Editing a nanobody against a clostridial Lrp/AsnC family regulator

The starting design was a nanobody modelled against an Lrp/AsnC family transcriptional regulator from Clostridia, with its CDR1 and CDR3 loops lying across a helix and a neighbouring strand. All structures and outcomes here were computed, and none was confirmed by experiment.

Target, possibly a single domain: MASRAYLLIKVSDTLDKDAFIEAVSELEKKFEVDFVDPVVGKYDLVVMIETSGSIDELARSIENLSWITKVEVLKFVALQDKRCLSLYDIESLLGGA

Starting design: QVQLVESGGGLVQAGGSLRLSCAASGRTFRLPWMAWFRQAPGKEREFVAAVSYGGSTEYADSVKGRFTISRDNAKNTVFLQMNSLKPEDTAVYYCAARTSSFTEVEEQYFAYWGQGTQVTVSS

Folding the sequences together gives this model.
């Protein structure tokens, strides 16, 4: 069963524009990567991954790339195994469920 | 892993029209931009046109008014309608795509490429 996560990635400050574009393309082509978004803020990239293996092992392998300085993992909620709000659950909670 | 397959190329007389298609398959969850590039013999590959998922378009000056790019998001297919064709439009036309949200449309921003389709415009 495939698991999904966002990776919040900081890249090395030494990447110039062309190297940054190439780095995004490198990540984009990985089998487990669905998309790579360059962003502005605390992190430089938001990446969505999907794997049948370990999310944490994949994240560590990505963090080992020489141009990456930090990876934070945000795993997707498993709705069947967690108490998560849905449209149906919101109405129940508001009604004193 | 996005795969791109072009179709619709061929031989046409100057002044004629062709419609190119490119179907994306595989992990097509999100393709913010799809584009067409072309490469004539002995020349560098050049930008032709691009279209975003939301329908924004960009054109090279050499094709404005003659070519129209469009896409069908439900089928992950991009089209290039080429009208008033000239011999200088003769080239291999390549479909390109990416999953990244860059706004630039230069060749280096596209990660996925088709194998190309030949367009030949005879005088």
């Amino acid at each position: 069963m495939a698991s999904r996560a966002y990776l919040l990635i900081k890249v090395s400050d030494t990447l110039d524009k062309d190297a940054f574009i190439e780095a995004v393309s490198e990540l984009e082509k990985k089998f487990e990567v669905d998309f790579v978004d360059p962003v502005v803020g605390k992190y430089d990239l938001v990446v969505m991954i999907e794997t049948s293996g370990s999310i944490d092992e994949l994240a560590r392998s990505i963090e080992n790339l020489s141009w990456i300085t930090k990876v934070e993992v945000l795993k997707f909620v498993a709705l069947q195994d967690k108490r998560c709000l849905s449209l149906y659950d919101i109405e129940s909670l508001l009604g004193g469920a | 892993q996005v795969q791109l397959v072009e179709s619709g190329g061929g031989l046409v007389q100057a002044g004629g029209s062709l419609r190119l298609s490119c179907a994306a398959s595989g992990r097509t969850f999100r393709l913010p931009w799809m584009a067409w590039f072309r490469q004539a013999p002995g020349k560098e590959r050049e930008f032709v046109a691009a279209v975003s998922y939301g329908g924004s378009t960009e054109y090279a000056d050499s094709v404005k008014g003659r070519f129209t790019i469009s896409r069908d998001n439900a089928k992950n297919t991009v089209f290039l309608q080429m009208n008033s064709l000239k011999p200088e439009d003769t080239a291999v036309y390549y479909c390109a795509a990416r999953t990244s949200s860059f706004t630039e449309v230069e060749e280096q921003y596209f990660a996925y490429w088709g194998q190309g389709t030949q367009v030949t415009v005879s005088s």

Numbering runs sequentially along each chain, without an antibody scheme. In CDR1, Arg27 and Arg30 paired with target carboxylates. In CDR3, residues 99 to 101 hydrogen-bonded to the target's Glu28 and Asp37, while Phe102 covered a hydrophobic patch formed by the target's Phe20, Ile21, Val24 and Pro38. Each design was made from and compared with the template, the best design so far.

T99S+S100P, in CDR3, was predicted to be very harmful. Both original residues had hydrogen-bonded to the target's Glu28, and the new design could not be placed reliably. Serine lacks threonine's methyl group and proline has no backbone NH, so either might have unsettled the loop.

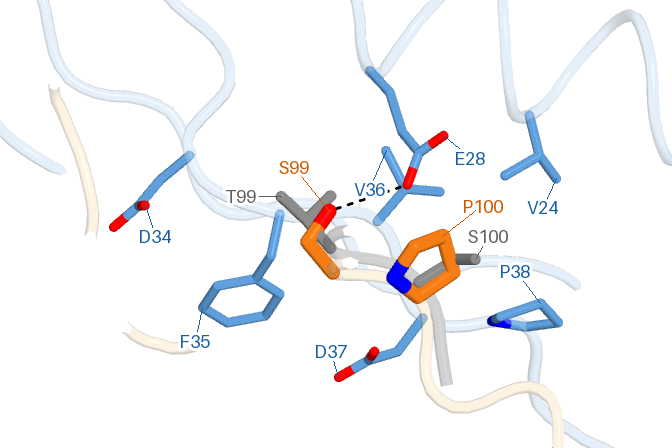
T99S+S100P near the target's Glu28 and Phe35, with old side chains gray, new ones orange and target residues blue. These views use one predicted model apiece and draw its polar contacts as dashes; the discussion ignores those that don't recur across predictions.

F102W+Y109E, also in CDR3, was expected to hurt greatly. Both original rings had touched the target's Ile21, and no dependable arrangement emerged without them. A carboxylate probably suited this hydrophobic surface poorly, though the larger ring at 102 may have contributed.

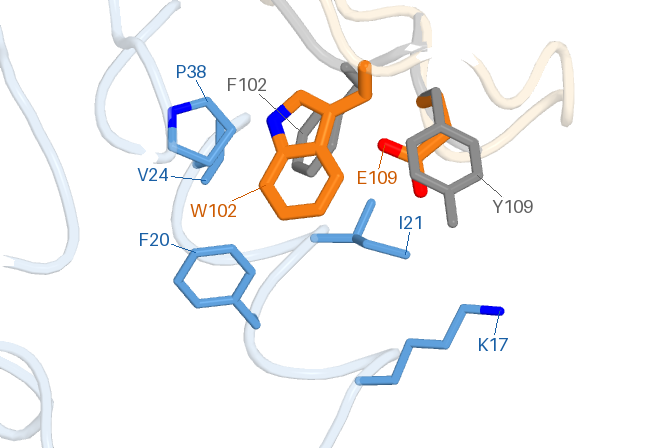
F102W+Y109E laid onto the earlier pose, by the target's Phe20, Ile21 and Val24.

R27K+F29K+Y112F, spanning CDR1 and CDR3, was expected to give a much stronger binder and became the template. Lys27 gave up arginine's salt bridges to the target's Asp34 and Glu50. Where Phe29 had rested on the target's Phe35 and Met48, Lys29 hydrogen-bonded to the target backbone at Glu28, Lys30 and Val33, plausibly because exposed carbonyls at a helix end welcome an ammonium group. Phe112 traded a hydrogen bond for packing against the target's Glu28 and Lys29. The binder's Arg30 and Thr99 also gained hydrogen bonds, so no single edit could take the credit.

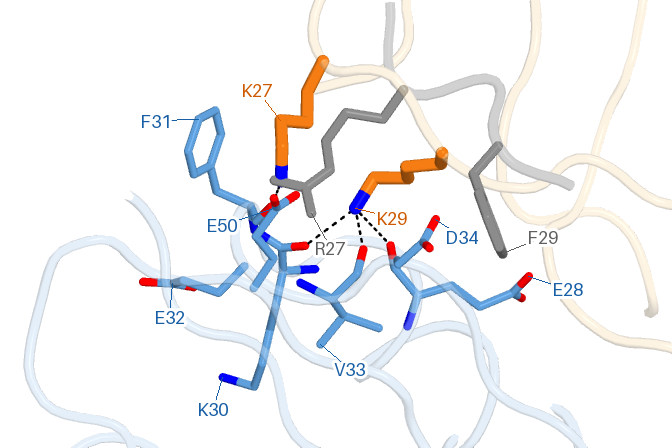
R27K+F29K beside the target's Glu28, Lys30, Phe31, Val33 and Asp34.

R98M+F102G, in CDR3, was predicted to destabilize the complex considerably. Position 98 only grazed the target's Glu28 with either side chain, but Gly102 lost the ring's hold on the hydrophobic patch, the likelier cause. The binder's Ser100 also lost its bond to that glutamate.

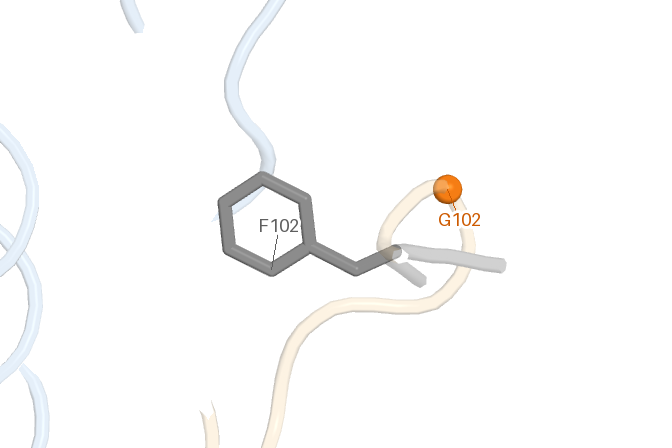
F102G, with the old binder laid onto the new pose and no target residue near enough to draw.

K29N+T99Y+F102V was expected to make a far weaker binder, and its position on the target was uncertain. Asparagine may have been too short for the carbonyls Lys29 had reached, tyrosine too bulky for Thr99's place by the strand, or valine too small for the patch.

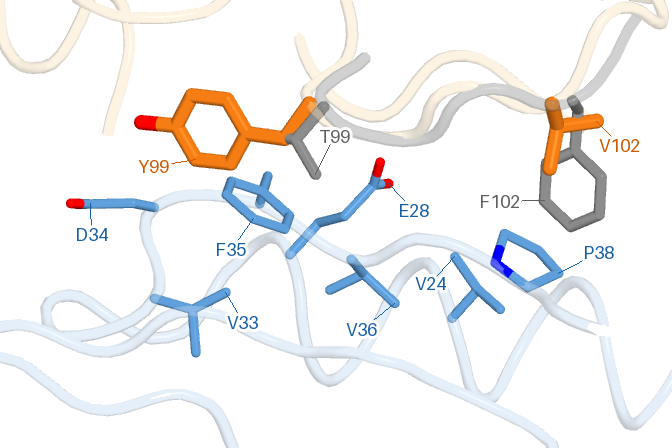
T99Y+F102V near the target's Val24, Glu28, Phe35 and Pro38.

T28L+S101P+Y109M was predicted to do substantial harm and left no trustworthy model of the complex. CDR1's Thr28 had hardly met the target, whereas Ser101 had bonded to the target's Asp37 through backbone and side chain. Proline can donate neither bond, a possible cause alongside losing the ring at 109.

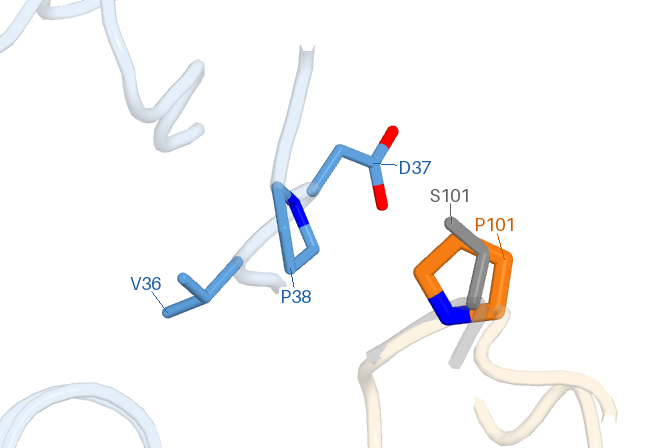
S101P beside the target's Val36, Asp37 and Pro38.

R30L+S100K+Y109I was expected to hurt badly, with no clear placement. Arg30 had bonded to the target's Asp34, lain against Phe35 and formed a salt bridge with Asp37. Leucine could not supply that charge, and lysine at 100 apparently did not compensate.

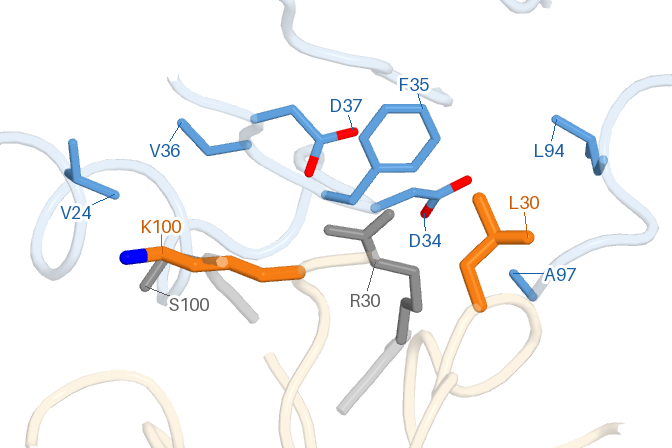
S100K+R30L near the target's Asp34, Phe35 and Asp37.

Y109F+F112Y, which moved a hydroxyl between CDR3 rings, was predicted to be strongly destabilizing. Phe109 still touched the target's Ile21. Tyr112 swapped packing for its former hydrogen bond to the target's Glu28 backbone, while Thr99 lost its bond to the target's Val36. This hinted that phenylalanine suited 112 better, although these modest shifts hardly explained so large a drop.

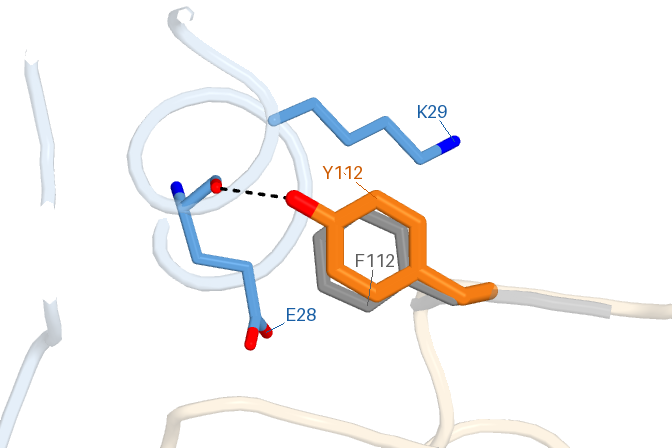
F112Y next to the target's Glu28 and Lys29.

With K27M+R30P+S101V, a much weaker binder was expected, and the docking became unreliable. Lys27 had bonded to the target's Phe31 backbone, and Arg30 and Ser101 had both engaged the target's Asp37. None of the new side chains could donate a hydrogen bond, which probably mattered on this acidic surface.

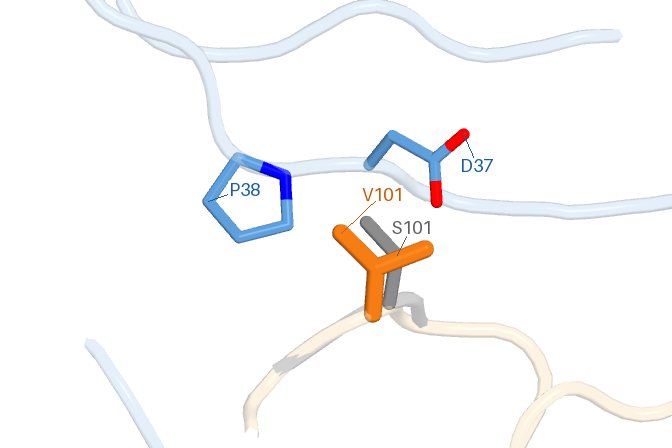
S101V by the target's Asp37 and Pro38.

T99E+F112Y was predicted to be severely harmful, leaving the binding mode unresolved. Thr99 had linked the target's Glu28 and Val36, so glutamate there would likely face charge repulsion. The returning tyrosine at 112 may have added to the cost.

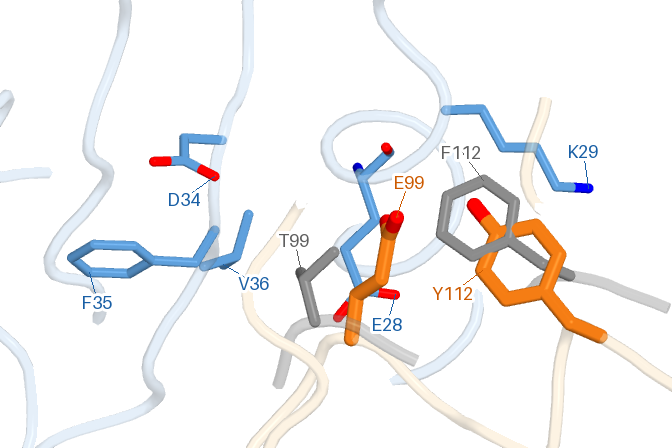
T99E+F112Y near the target's Glu28, Lys29 and Val36.

R30L+S101D+Y109R was expected to destabilize the complex greatly, and no convincing fit was found. It removed a positive partner of the target's Asp37, put a negative charge beside that residue, and replaced the ring on the target's Ile21 with a charged group. Each was a plausible mismatch.

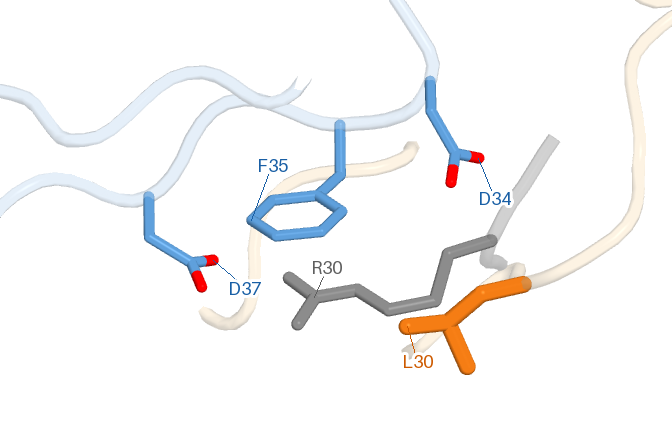
R30L laid onto the earlier pose, by the target's Asp34, Phe35 and Asp37.

S101G+Y109W was predicted to be helpful and was carried forward as the template. Gly101 kept the backbone bond to the target's Asp37, though the side-chain bond went, as did Ser100's bond to the target's Glu28. Tyr109 had reached only the target's Ile21, but Trp109 spread over Phe20, Ile21, Val24 and Pro38, while the binder's Phe102 withdrew from much of that patch. The broad indole seemed to take over the covering role, perhaps aided by glycine's flexibility.

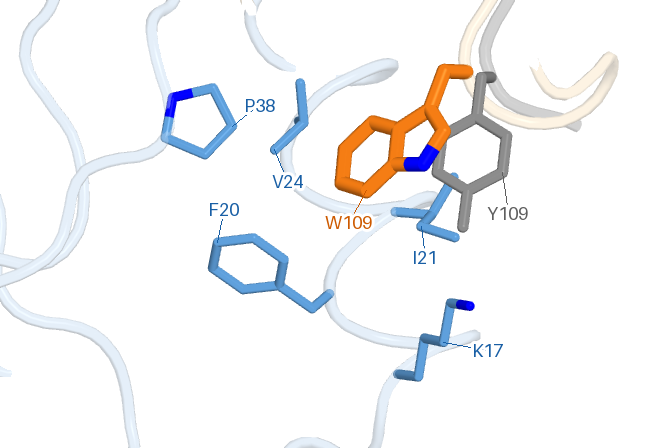
Y109W against the target's Phe20, Ile21, Val24 and Pro38.

G101A+F102H+Q108P, all in CDR3, was expected to yield a stronger binder and became the next template. Like their predecessors, Ala101 bonded through its backbone to the target's Asp37, His102 touched Pro38 and Pro108 touched Ile21. Arg30 lost a backbone-to-backbone bond with the target's Asp34. The contacts did not explain the gain, although alanine and proline may have stiffened the loop.

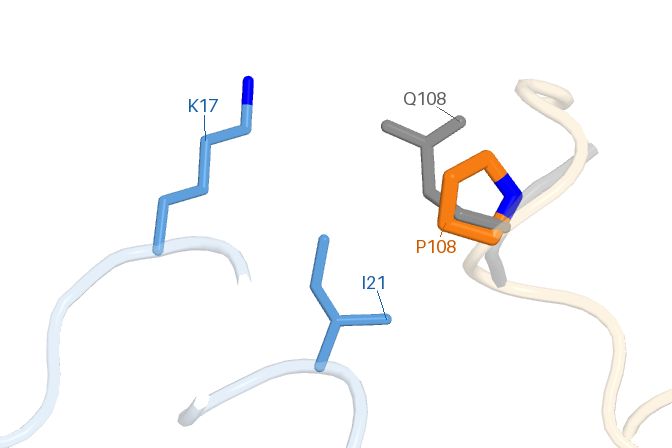
Q108P near the target's Lys17 and Ile21.

K29M+R98M+H102L was predicted to hurt markedly. Met98 still only brushed the target's Glu28, and Leu102 still met its Pro38. Met29, however, lost lysine's bonds to the target backbone, and Arg30 lost its bond to the target's Asp34, while Ser100 gained one to Val36. The missing ammonium group was the likeliest cause, though it was not tested alone.

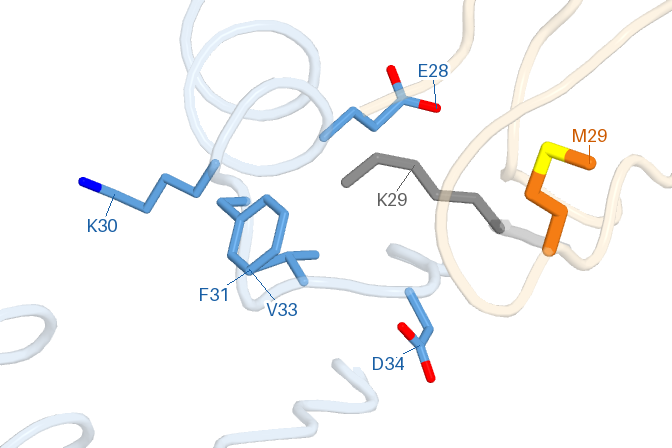
K29M near the target's Glu28, Lys30 and Val33.

R30G+S100D+A101Y was expected to be a far weaker binder and gave no credible complex. Glycine removed the salt bridge to the target's Asp37, aspartate brought like charge near it, and tyrosine may have crowded the spot where Ala101's backbone had bonded.

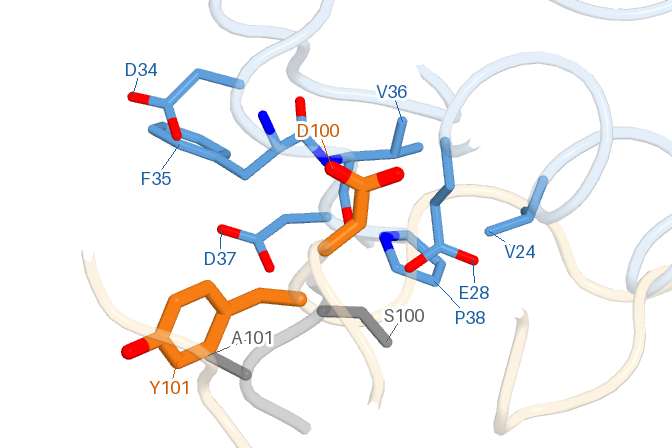
A101Y+S100D laid onto the earlier pose, near the target's Glu28, Asp37 and Pro38.

R98L+S100D+F112L was predicted to be highly damaging, with the nanobody's placement in doubt. Arg98 and Ser100 had made only glancing contact, but the edits made CDR3 more negative beside the target's Glu28, which may have repelled it. Phe112's ring, which had lain on the target's Glu28 and Lys29, was also gone.

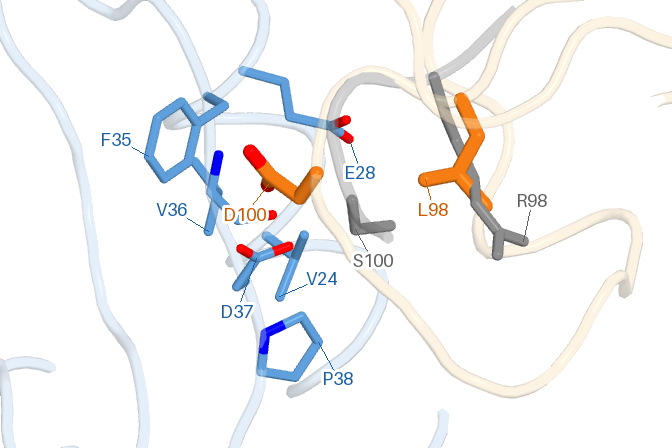
S100D+R98L laid onto the earlier pose, by the target's Glu28 and Asp37.

T99R+S100Y+A111G was expected to hurt heavily and produced no settled orientation. Arginine might seem suited to an acidic surface, but it and tyrosine probably needed more room than Thr99 and Ser100 had occupied. Glycine also removed the methyl group resting on the target's Ser25 and Glu28.

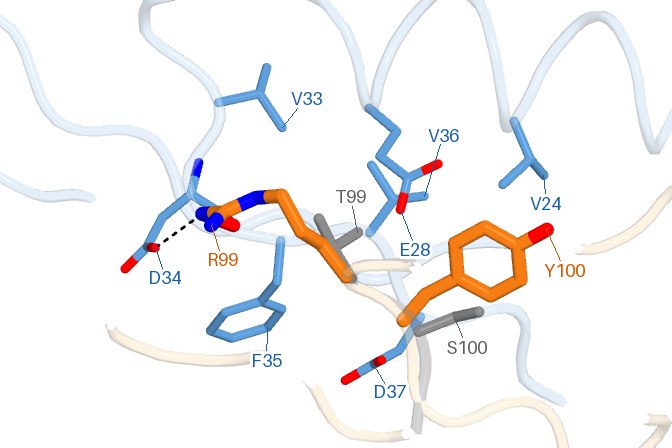
T99R+S100Y near the target's Glu28, Phe35 and Val36.

S100T+P108L+F112S was predicted to destabilize the complex sharply, and its geometry was uncertain. The change at 100 was conservative, so likelier causes were losing Pro108's constraint beside the target's Ile21 or Phe112's packing on the target helix.

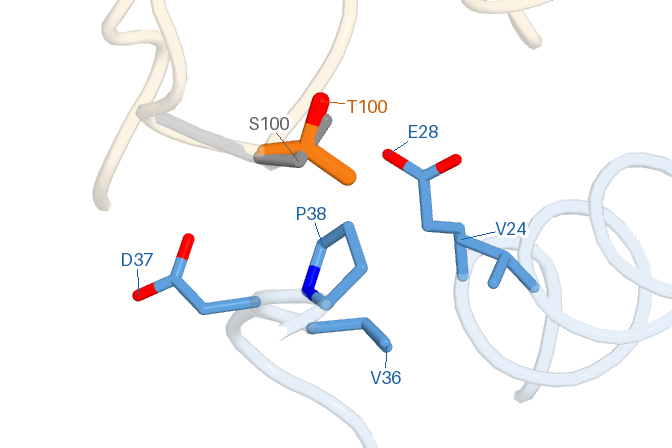
S100T by the target's Glu28, Val36 and Asp37.

The best design overall carried R27K+F29K+S101A+F102H+Q108P+Y109W+Y112F. It had a confidently modelled interface and was expected to be a much stronger binder than the start.

Final design: QVQLVESGGGLVQAGGSLRLSCAASGKTKRLPWMAWFRQAPGKEREFVAAVSYGGSTEYADSVKGRFTISRDNAKNTVFLQMNSLKPEDTAVYYCAARTSAHTEVEEPWFAFWGQGTQVTVSS

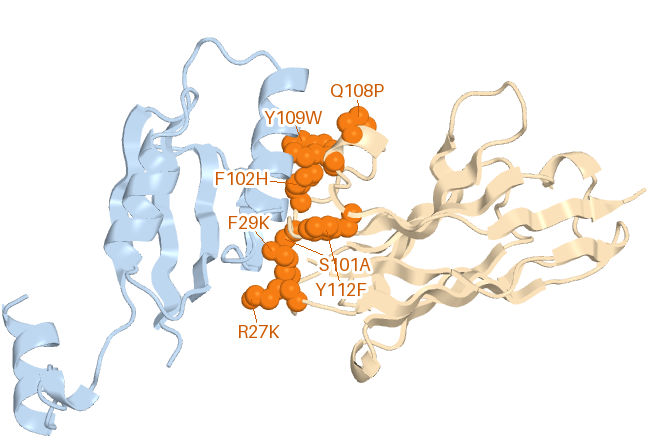
The final complex, with the target pale blue, the binder pale orange and side chains that differ from the start as orange spheres.

The predictions favored positive CDR1 side chains on this target: Lys29 for the backbone at the helix end, Arg30 for the target's Asp37, and Lys27, which in the final model paired with the target's Glu50. In CDR3 they favored Thr99 between the target's Glu28 and Val36, serine at 100, and a small residue at 101 with its backbone NH free for the target's Asp37. They also favored a large aromatic over the target's Phe20, Ile21, Val24 and Pro38, best supplied by Trp109 with His102 and Pro108 alongside, and Phe112 against the target's Glu28 and Lys29.

They disfavored acidic, bulky or proline residues at 99 to 101, charge at 109, loss of the positive side chains at 29, 30 or 98, and uncovering the hydrophobic patch. Because every design combined edits, these preferences remain inferences about individual positions.